The target is a putative bacterial pterin-4-alpha-carbinolamine dehydratase.

Target sequence: MEKHSAEKALMLMGSLNPNWRLNESATQITRRFEFADYHRTMAFVNAAAWVAHCEDHHPMMTHNYNYCEVSFWTHAIGGLSDNDFICAAKIDQVFDQQIPAEGVACAVA

Starting nanobody, numbered sequentially along the chain: QLQLVESGGGLVQAGGSMRLSCAASRNIGINLVGWHRQAPGKQRELVAKILLSAPDYADSVKGRFTISRDNTKNTVYLQMNSLKVEDTAVYYCAAAGNGNGWAYWGQGTQVTVSS

A model of the two together, with the target as the first chain:
Amino acid sequence: MEKHSAEKALMLMGSLNPNWRLNESATQITRRFEFADYHRTMAFVNAAAWVAHCEDHHPMMTHNYNYCEVSFWTHAIGGLSDNDFICAAKIDQVFDQQIPAEGVACAVA
Amino acid sequence: QLQLVESGGGLVQAGGSMRLSCAASRNIGINLVGWHRQAPGKQRELVAKILLSAPDYADSVKGRFTISRDNTKNTVYLQMNSLKVEDTAVYYCAAAGNGNGWAYWGQGTQVTVSS
């Protein structure tokens, strides 16, 4: 697993939803997701957690009744790896499709 | 399951071009996909990979090979230009599963470059 340069990270950001933000050191990506109510917020949080479980790659998530902020980085390398961008793209799909808590399956074979 | 089928291999003269295709049985737009090759008596080596829209290449093929994907057709391509005899190998398409490993492999397609 290799740490991406700032240049590679910026290229990969172009493939994600434009609301993902890269930090100044190019070591972390973050997106804030907003919802109408607690039920929808928690459905997203649970679906995102399932994605993290299936990928064995876990974001930092901060949420309250109407938002969830998701951050990805890879601790072992102190920066961004392929997995961070794969997971971010999968989280974008969860949000865009408004998938319930059990909608994202580990059985992506 | 994800099935991968390579096509487009064959015989080509040195200096020539060839395009390989890797057809997937389902959408692989967010999978890491790579082309590997194995020459007789050598270890299998990664020659190109694509994550989302970002390609990476082995030094031995940089500037000559181009990897691309068409998500409407669930297909990943390898365009090989300026082919050399040392590019002769069986070329395999592979996709990463959950996590980081190359979990899915095609059966391979032979590319033979003659002088």

All structures and changes in binding described here are computed predictions, and none has been checked by measurement.

## Trial 1: L52H and S53L

With L52H and S53L in its CDR2 loop, the nanobody is predicted to bind worse. Position 52 becomes more polar and position 53 more hydrophobic, but neither version can be placed reliably on the target, so contacts cannot explain the loss. The starting design remains the parent sequence, the best so far and the basis for the next trial.

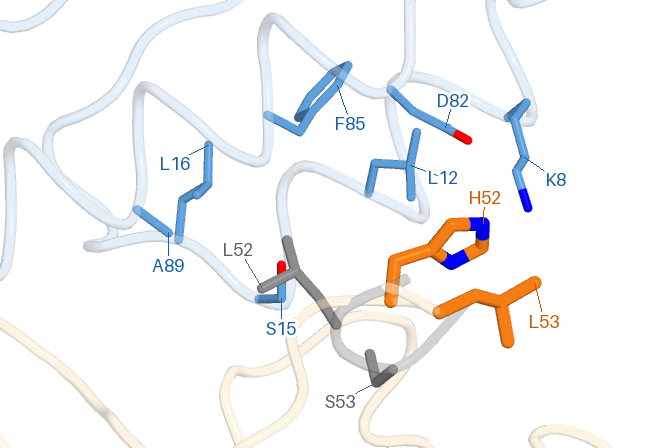
L52H and S53L with target S15, L16 and F85, showing old side chains in gray, new ones in orange and target residues in blue. In every panel, a dashed line is a polar contact in that particular model; the text goes by what most predictions agree on, which may be fewer bonds.

## Trial 2: L51K

L51K, also in CDR2, gives a predicted loss and is dropped. A hydrophobic side chain becomes a positively charged one, though the binding position is too uncertain to say what either touches.

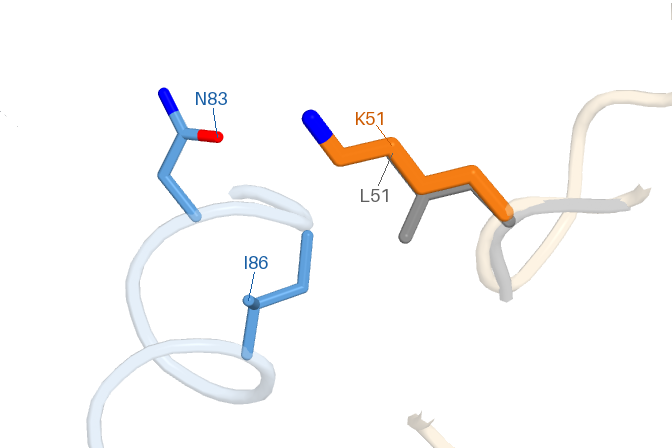
L51K with target N83 and I86, the old binder laid onto the new pose.

## Trial 3: G99L

G99L in CDR3 leaves predicted binding essentially unchanged. Giving this flexible position a hydrophobic side chain does not settle where the nanobody sits, and the glycine stays.

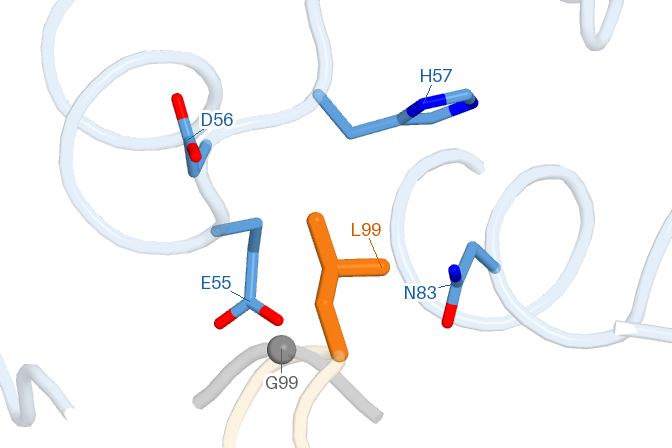
G99L with target E55, D56 and H57.

## Trial 4: L52W

The CDR2 substitution L52W is predicted to bind worse and is discarded. Tryptophan is much bulkier than leucine, but without a dependable model of either complex, the cause remains open.

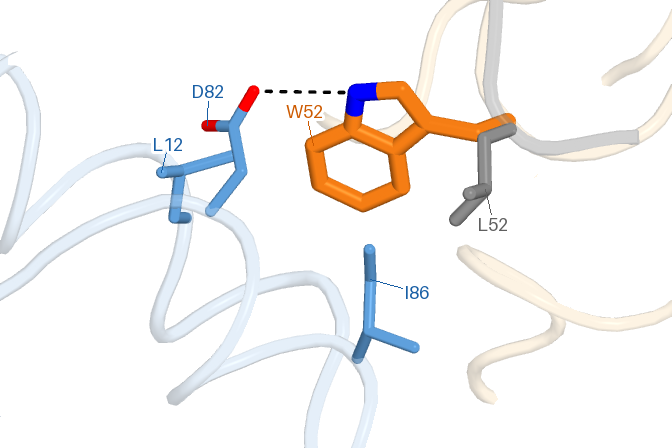
L52W with target L12, D82 and I86, the old binder laid onto the new pose.

## Trial 5: N98K

N98K in CDR3 brings a predicted gain and enters the parent sequence. The nanobody now has a credible position on the target, with K98 lying against target E55 and D56. Both are acidic, so replacing a neutral amide with a long, positive side chain plausibly complements this patch, although no salt bridge is modelled.

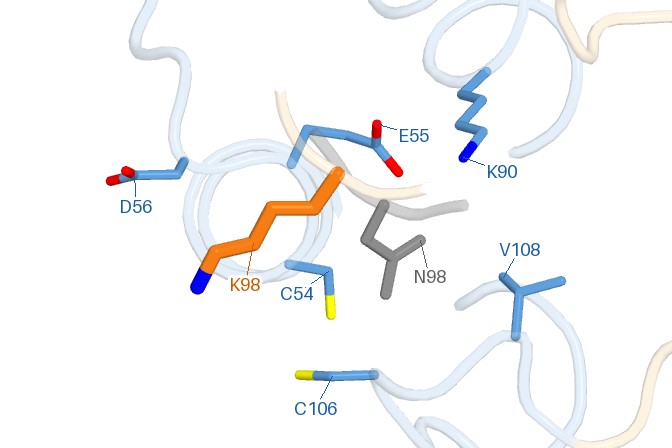
N98K with target C54, E55 and D56.

## Trial 6: L51R and D56Y

Combining L51R and D56Y in CDR2 causes a large predicted loss. In the parent sequence, L51 rests against target L12, D82 and I86, and binder D56 forms a salt bridge with target K8. The variant has no reliable placement and is rejected. Putting a charge among hydrophobic residues could be responsible, as could removing the charge pair.

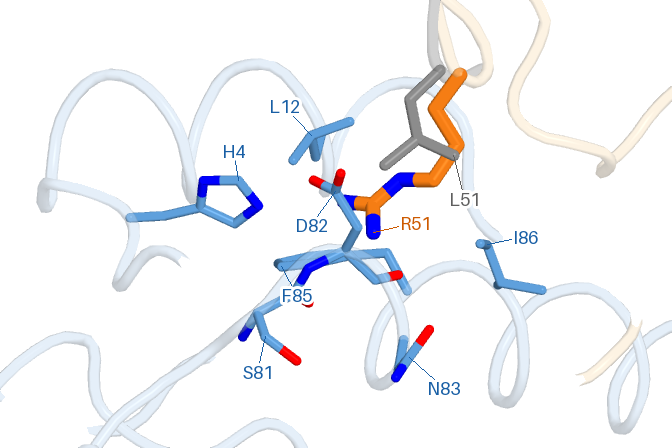
L51R with target L12, D82 and I86, the variant laid onto the earlier design's pose.

## Trial 7: K49F and K98R

With K49F in CDR2 and K98R in CDR3, the design is predicted to bind far worse, so both lysines stay. K49 normally forms a salt bridge with target D82, while K98 meets target E55 and D56; the variant's position becomes uncertain. Arginine keeps the positive charge and phenylalanine does not, making K49F the likelier cause, though neither is tested alone.

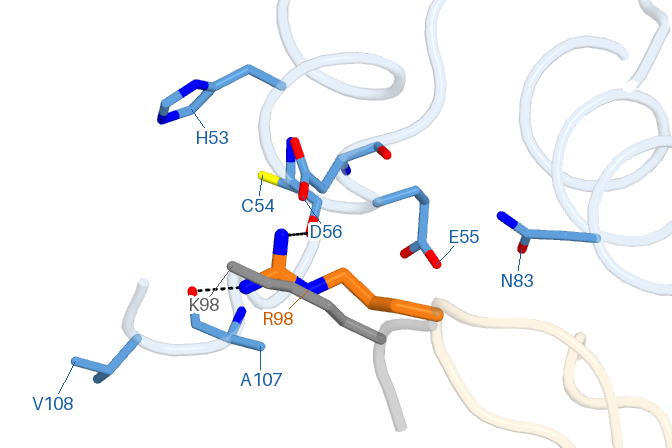
K98R with target C54, E55 and D56.

## Trial 8: I30Q and L51K

I30Q in CDR1 and L51K in CDR2 produce a steep predicted loss and are dropped. The parent sequence sets I30 against target A89 and K90, and L51 against target L12, D82 and I86. With both made polar, no convincing complex emerges, which suggests that at least one of these sites needs a hydrophobic partner.

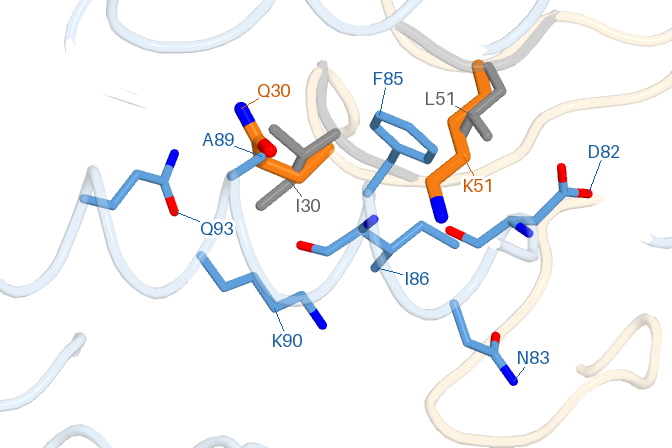
I30Q and L51K with target D82, I86, A89 and K90, the variant laid onto the earlier design's pose.

## Trial 9: I30F and L32I

The modelled interface improves greatly with I30F and L32I in CDR1, and both join the parent sequence. F30 keeps the contacts with target A89 and K90 and also reaches Q93, its broad ring plausibly covering more of that helix. I32 sits against target D82, whereas L32 only grazes D82 and I86.

The whole nanobody also shifts, and its L52 gains contacts with target F85 and A89. The benefit may therefore extend beyond CDR1, and it cannot be assigned to one substitution.

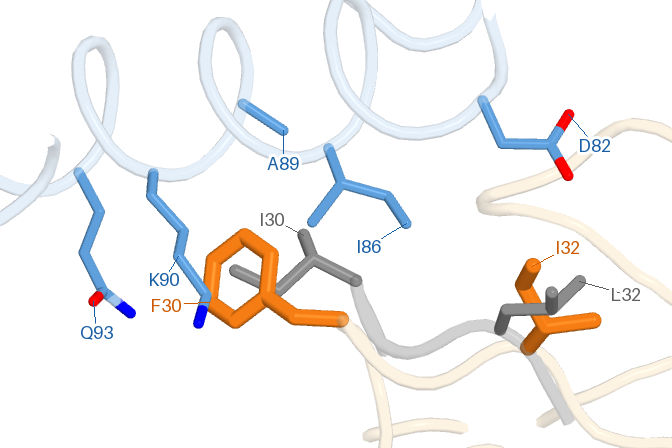
I30F and L32I with target D82, I86, A89, K90 and Q93.

## Trial 10: I32R and L51F

I32R with L51F is predicted to bind much worse, and neither is kept. R32 turns a packing contact with target D82 into a salt bridge, and F51 adds target F85 to the L12, D82 and I86 that leucine touches. However, binder L52 loses target A89. The larger side chains may crowd the interface, a reminder that new contacts need not mean a better fit.

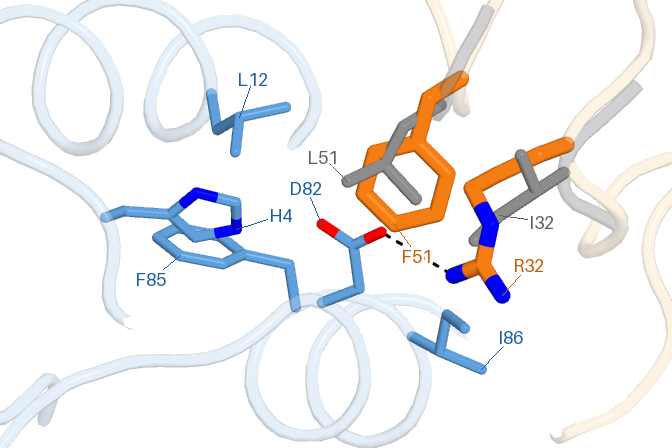
I32R and L51F with target L12, D82, F85 and I86.

## Trial 11: L51V and G99Y

L51V and G99Y together yield a predicted gain and are carried forward. The smaller V51 still touches target L12, D82 and I86. Y99 forms a hydrogen bond to target D56, where glycine has no lasting contact.

Elsewhere, binder K49 regains its salt bridge with target D82, and binder L52 picks up target I86. Valine may let CDR2 settle more closely while tyrosine anchors CDR3, but their contributions are not separated.

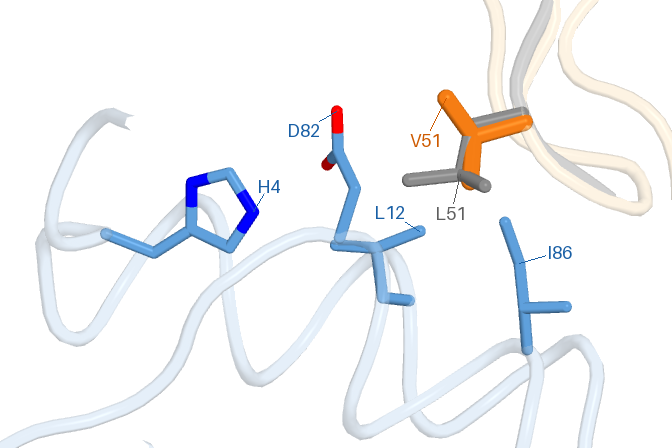
L51V with target L12, D82 and I86.

## Trial 12: V51I and P55T

With V51I and P55T in CDR2, the modelled interface deteriorates, so the parent sequence stands. I51 meets the same target residues as valine. P55 brushes target K8 and M11, T55 brushes only M11, and binder L52 loses target I86. Either the added bulk or the loss of proline's rigidity might disturb the loop.

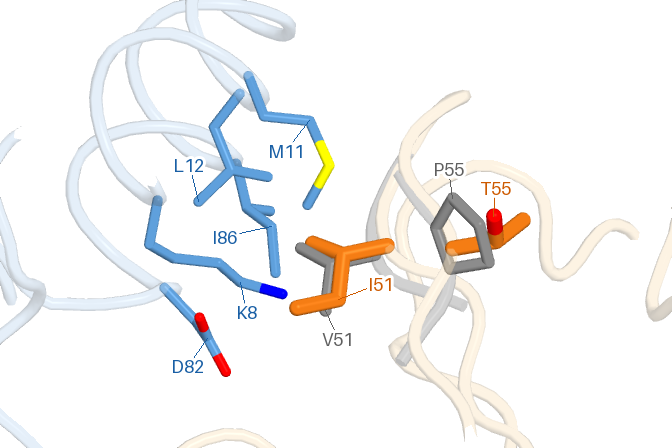
V51I and P55T with target K8, M11, L12, D82 and I86.

## Trial 13: L52I

L52I alone results in a predicted loss, and leucine stays. Both isomers lie against target S15, F85, I86 and A89, and binder A54 even gains a backbone hydrogen bond to target S15. These contacts do not explain the result. One possibility is that isoleucine, which branches closer to the backbone, fits this largely hydrophobic surface less well.

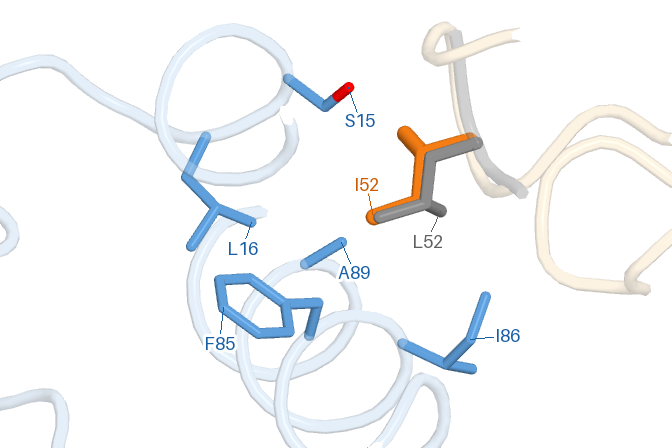
L52I with target S15, F85, I86 and A89.

## Trial 14: F30M and I32L

F30M and I32L make the modelled interface deteriorate sharply and are rejected. M30 reaches target A89, K90 and Q93 as F30 does, but with a flexible chain in place of a flat ring. L32 only skims target D82 and I86, where I32 makes full contact. Binder K98 also loses a hydrogen bond to the backbone of target C54. Side-chain shape in CDR1 seems to matter even when hydrophobic character is preserved.

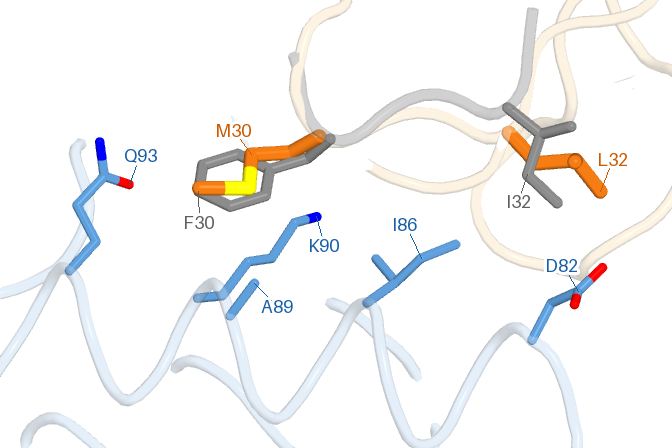
F30M and I32L with target D82, I86, A89, K90 and Q93.

## Trial 15: F30I and G101S

Pairing F30I with G101S in CDR3 gives a large predicted loss, leaving the parent sequence as it is. I30 retains target A89, K90 and Q93, and position 101 makes no consistent contact in either form. Binder Y99 gains packing against target D56, but K98 again loses its bond to target C54. This fits a preference for a ring at position 30, although serine could also restrict the shape of CDR3.

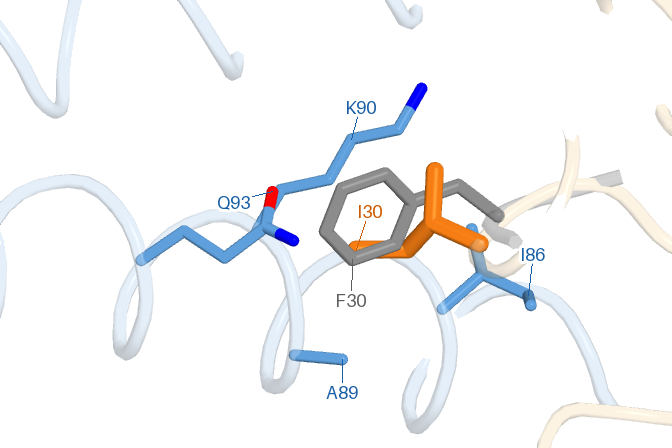
F30I with target A89, K90 and Q93.

## Trial 16: D56Y and N100W

A nanobody carrying D56Y and N100W is predicted to bind far worse and is set aside. Binder D56 gives up the charge that pairs with target K8, while N100, only lightly touching target M1, becomes a bulky aromatic. The complex can no longer be modelled with confidence. Both trials containing D56Y end this way, but each includes another substitution.

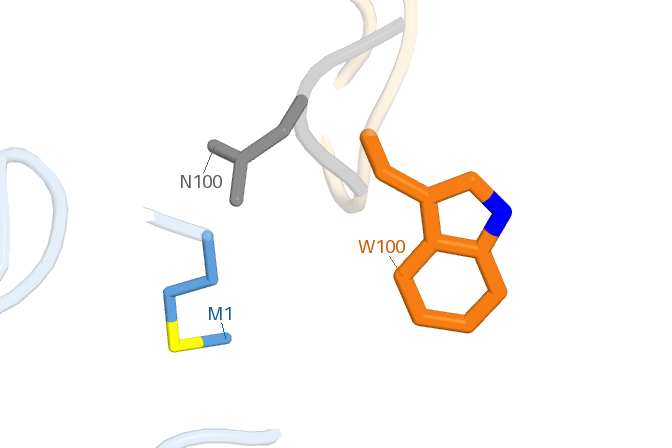
N100W with target M1, the variant laid onto the earlier design's pose.

## Trial 17: L52V and S53K

L52V and S53K lead to a heavy predicted loss, and neither is retained. V52 still meets target S15, F85, I86 and A89, though with a shorter side chain. K53 keeps the backbone hydrogen bond to target S15 but replaces serine's additional hydrogen bond with simple packing. Binder A54 loses target L12, while Y99 gains packing against target D56. A looser fit along CDR2 is a reasonable reading.

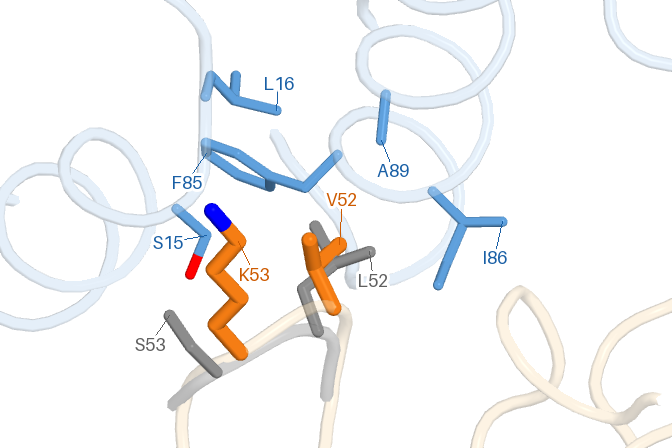
L52V and S53K with target S15, F85, I86 and A89.

## Trial 18: F30L and D56T

With F30L and D56T, the nanobody is predicted to bind worse, and both are dropped. L30 keeps target K90 and Q93 but loses A89. T56 makes a hydrogen bond to target K8 in place of the salt bridge. Reduced coverage of the helix, the missing charge or both may account for the loss.

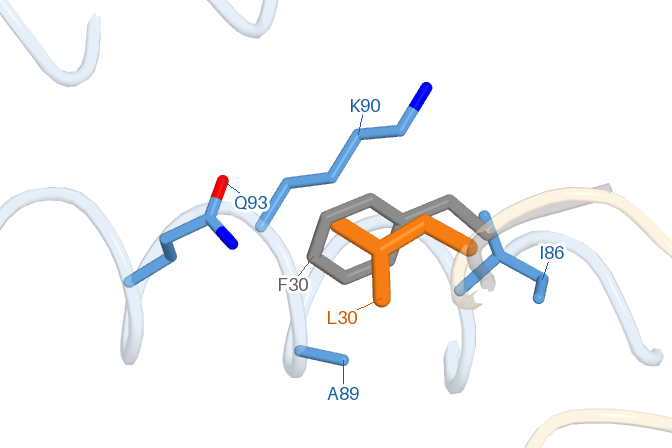
F30L with target A89, K90 and Q93.

## What this target wants

The best design comes from trial 11 and carries I30F, L32I, L51V, N98K and G99Y. It is predicted to bind far better than the starting nanobody, with moderate confidence in the modelled interface.

Final sequence: QLQLVESGGGLVQAGGSMRLSCAASRNIGFNIVGWHRQAPGKQRELVAKIVLSAPDYADSVKGRFTISRDNTKNTVYLQMNSLKVEDTAVYYCAAAGKYNGWAYWGQGTQVTVSS

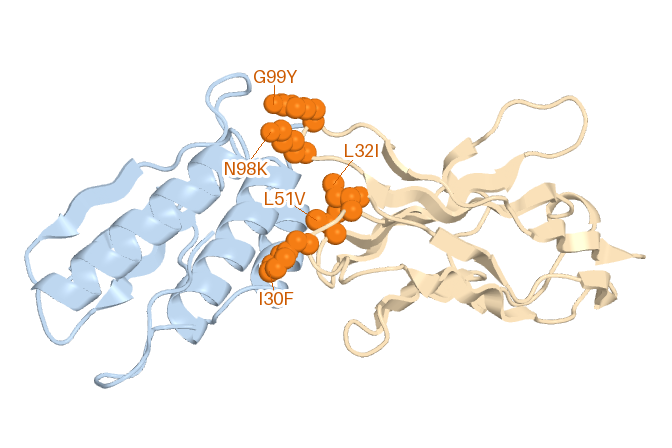
The final complex, with the target in pale blue, the binder in pale orange and side chains that differ from the start as orange spheres.

The predictions favor a closely fitted hydrophobic center against the target's helices. Binder F30 lays a ring over target A89, K90 and Q93, and compact I32 and V51 meet target D82 and I86, with V51 also reaching L12. Binder L52 covers target S15, F85, I86 and A89, while small A54 rests on target M11 and L12.

Around that center, they favor matched polar groups: binder K49 with target D82, binder D56 with target K8, and binder S53 with target S15. In CDR3, K98 meets target E55 and the C54 backbone, and Y99 bonds to target D56. Single substitutions support lysine at 98 and leucine at 52 most directly; the other preferences rest mainly on paired changes and modelled contacts.

The predictions argue against charged or bulky residues at binder positions 32 and 51, removing the charges at 49 and 56, and replacing F30 or L52. Even a swap between leucine and isoleucine can lower predicted binding while touching the same target residues.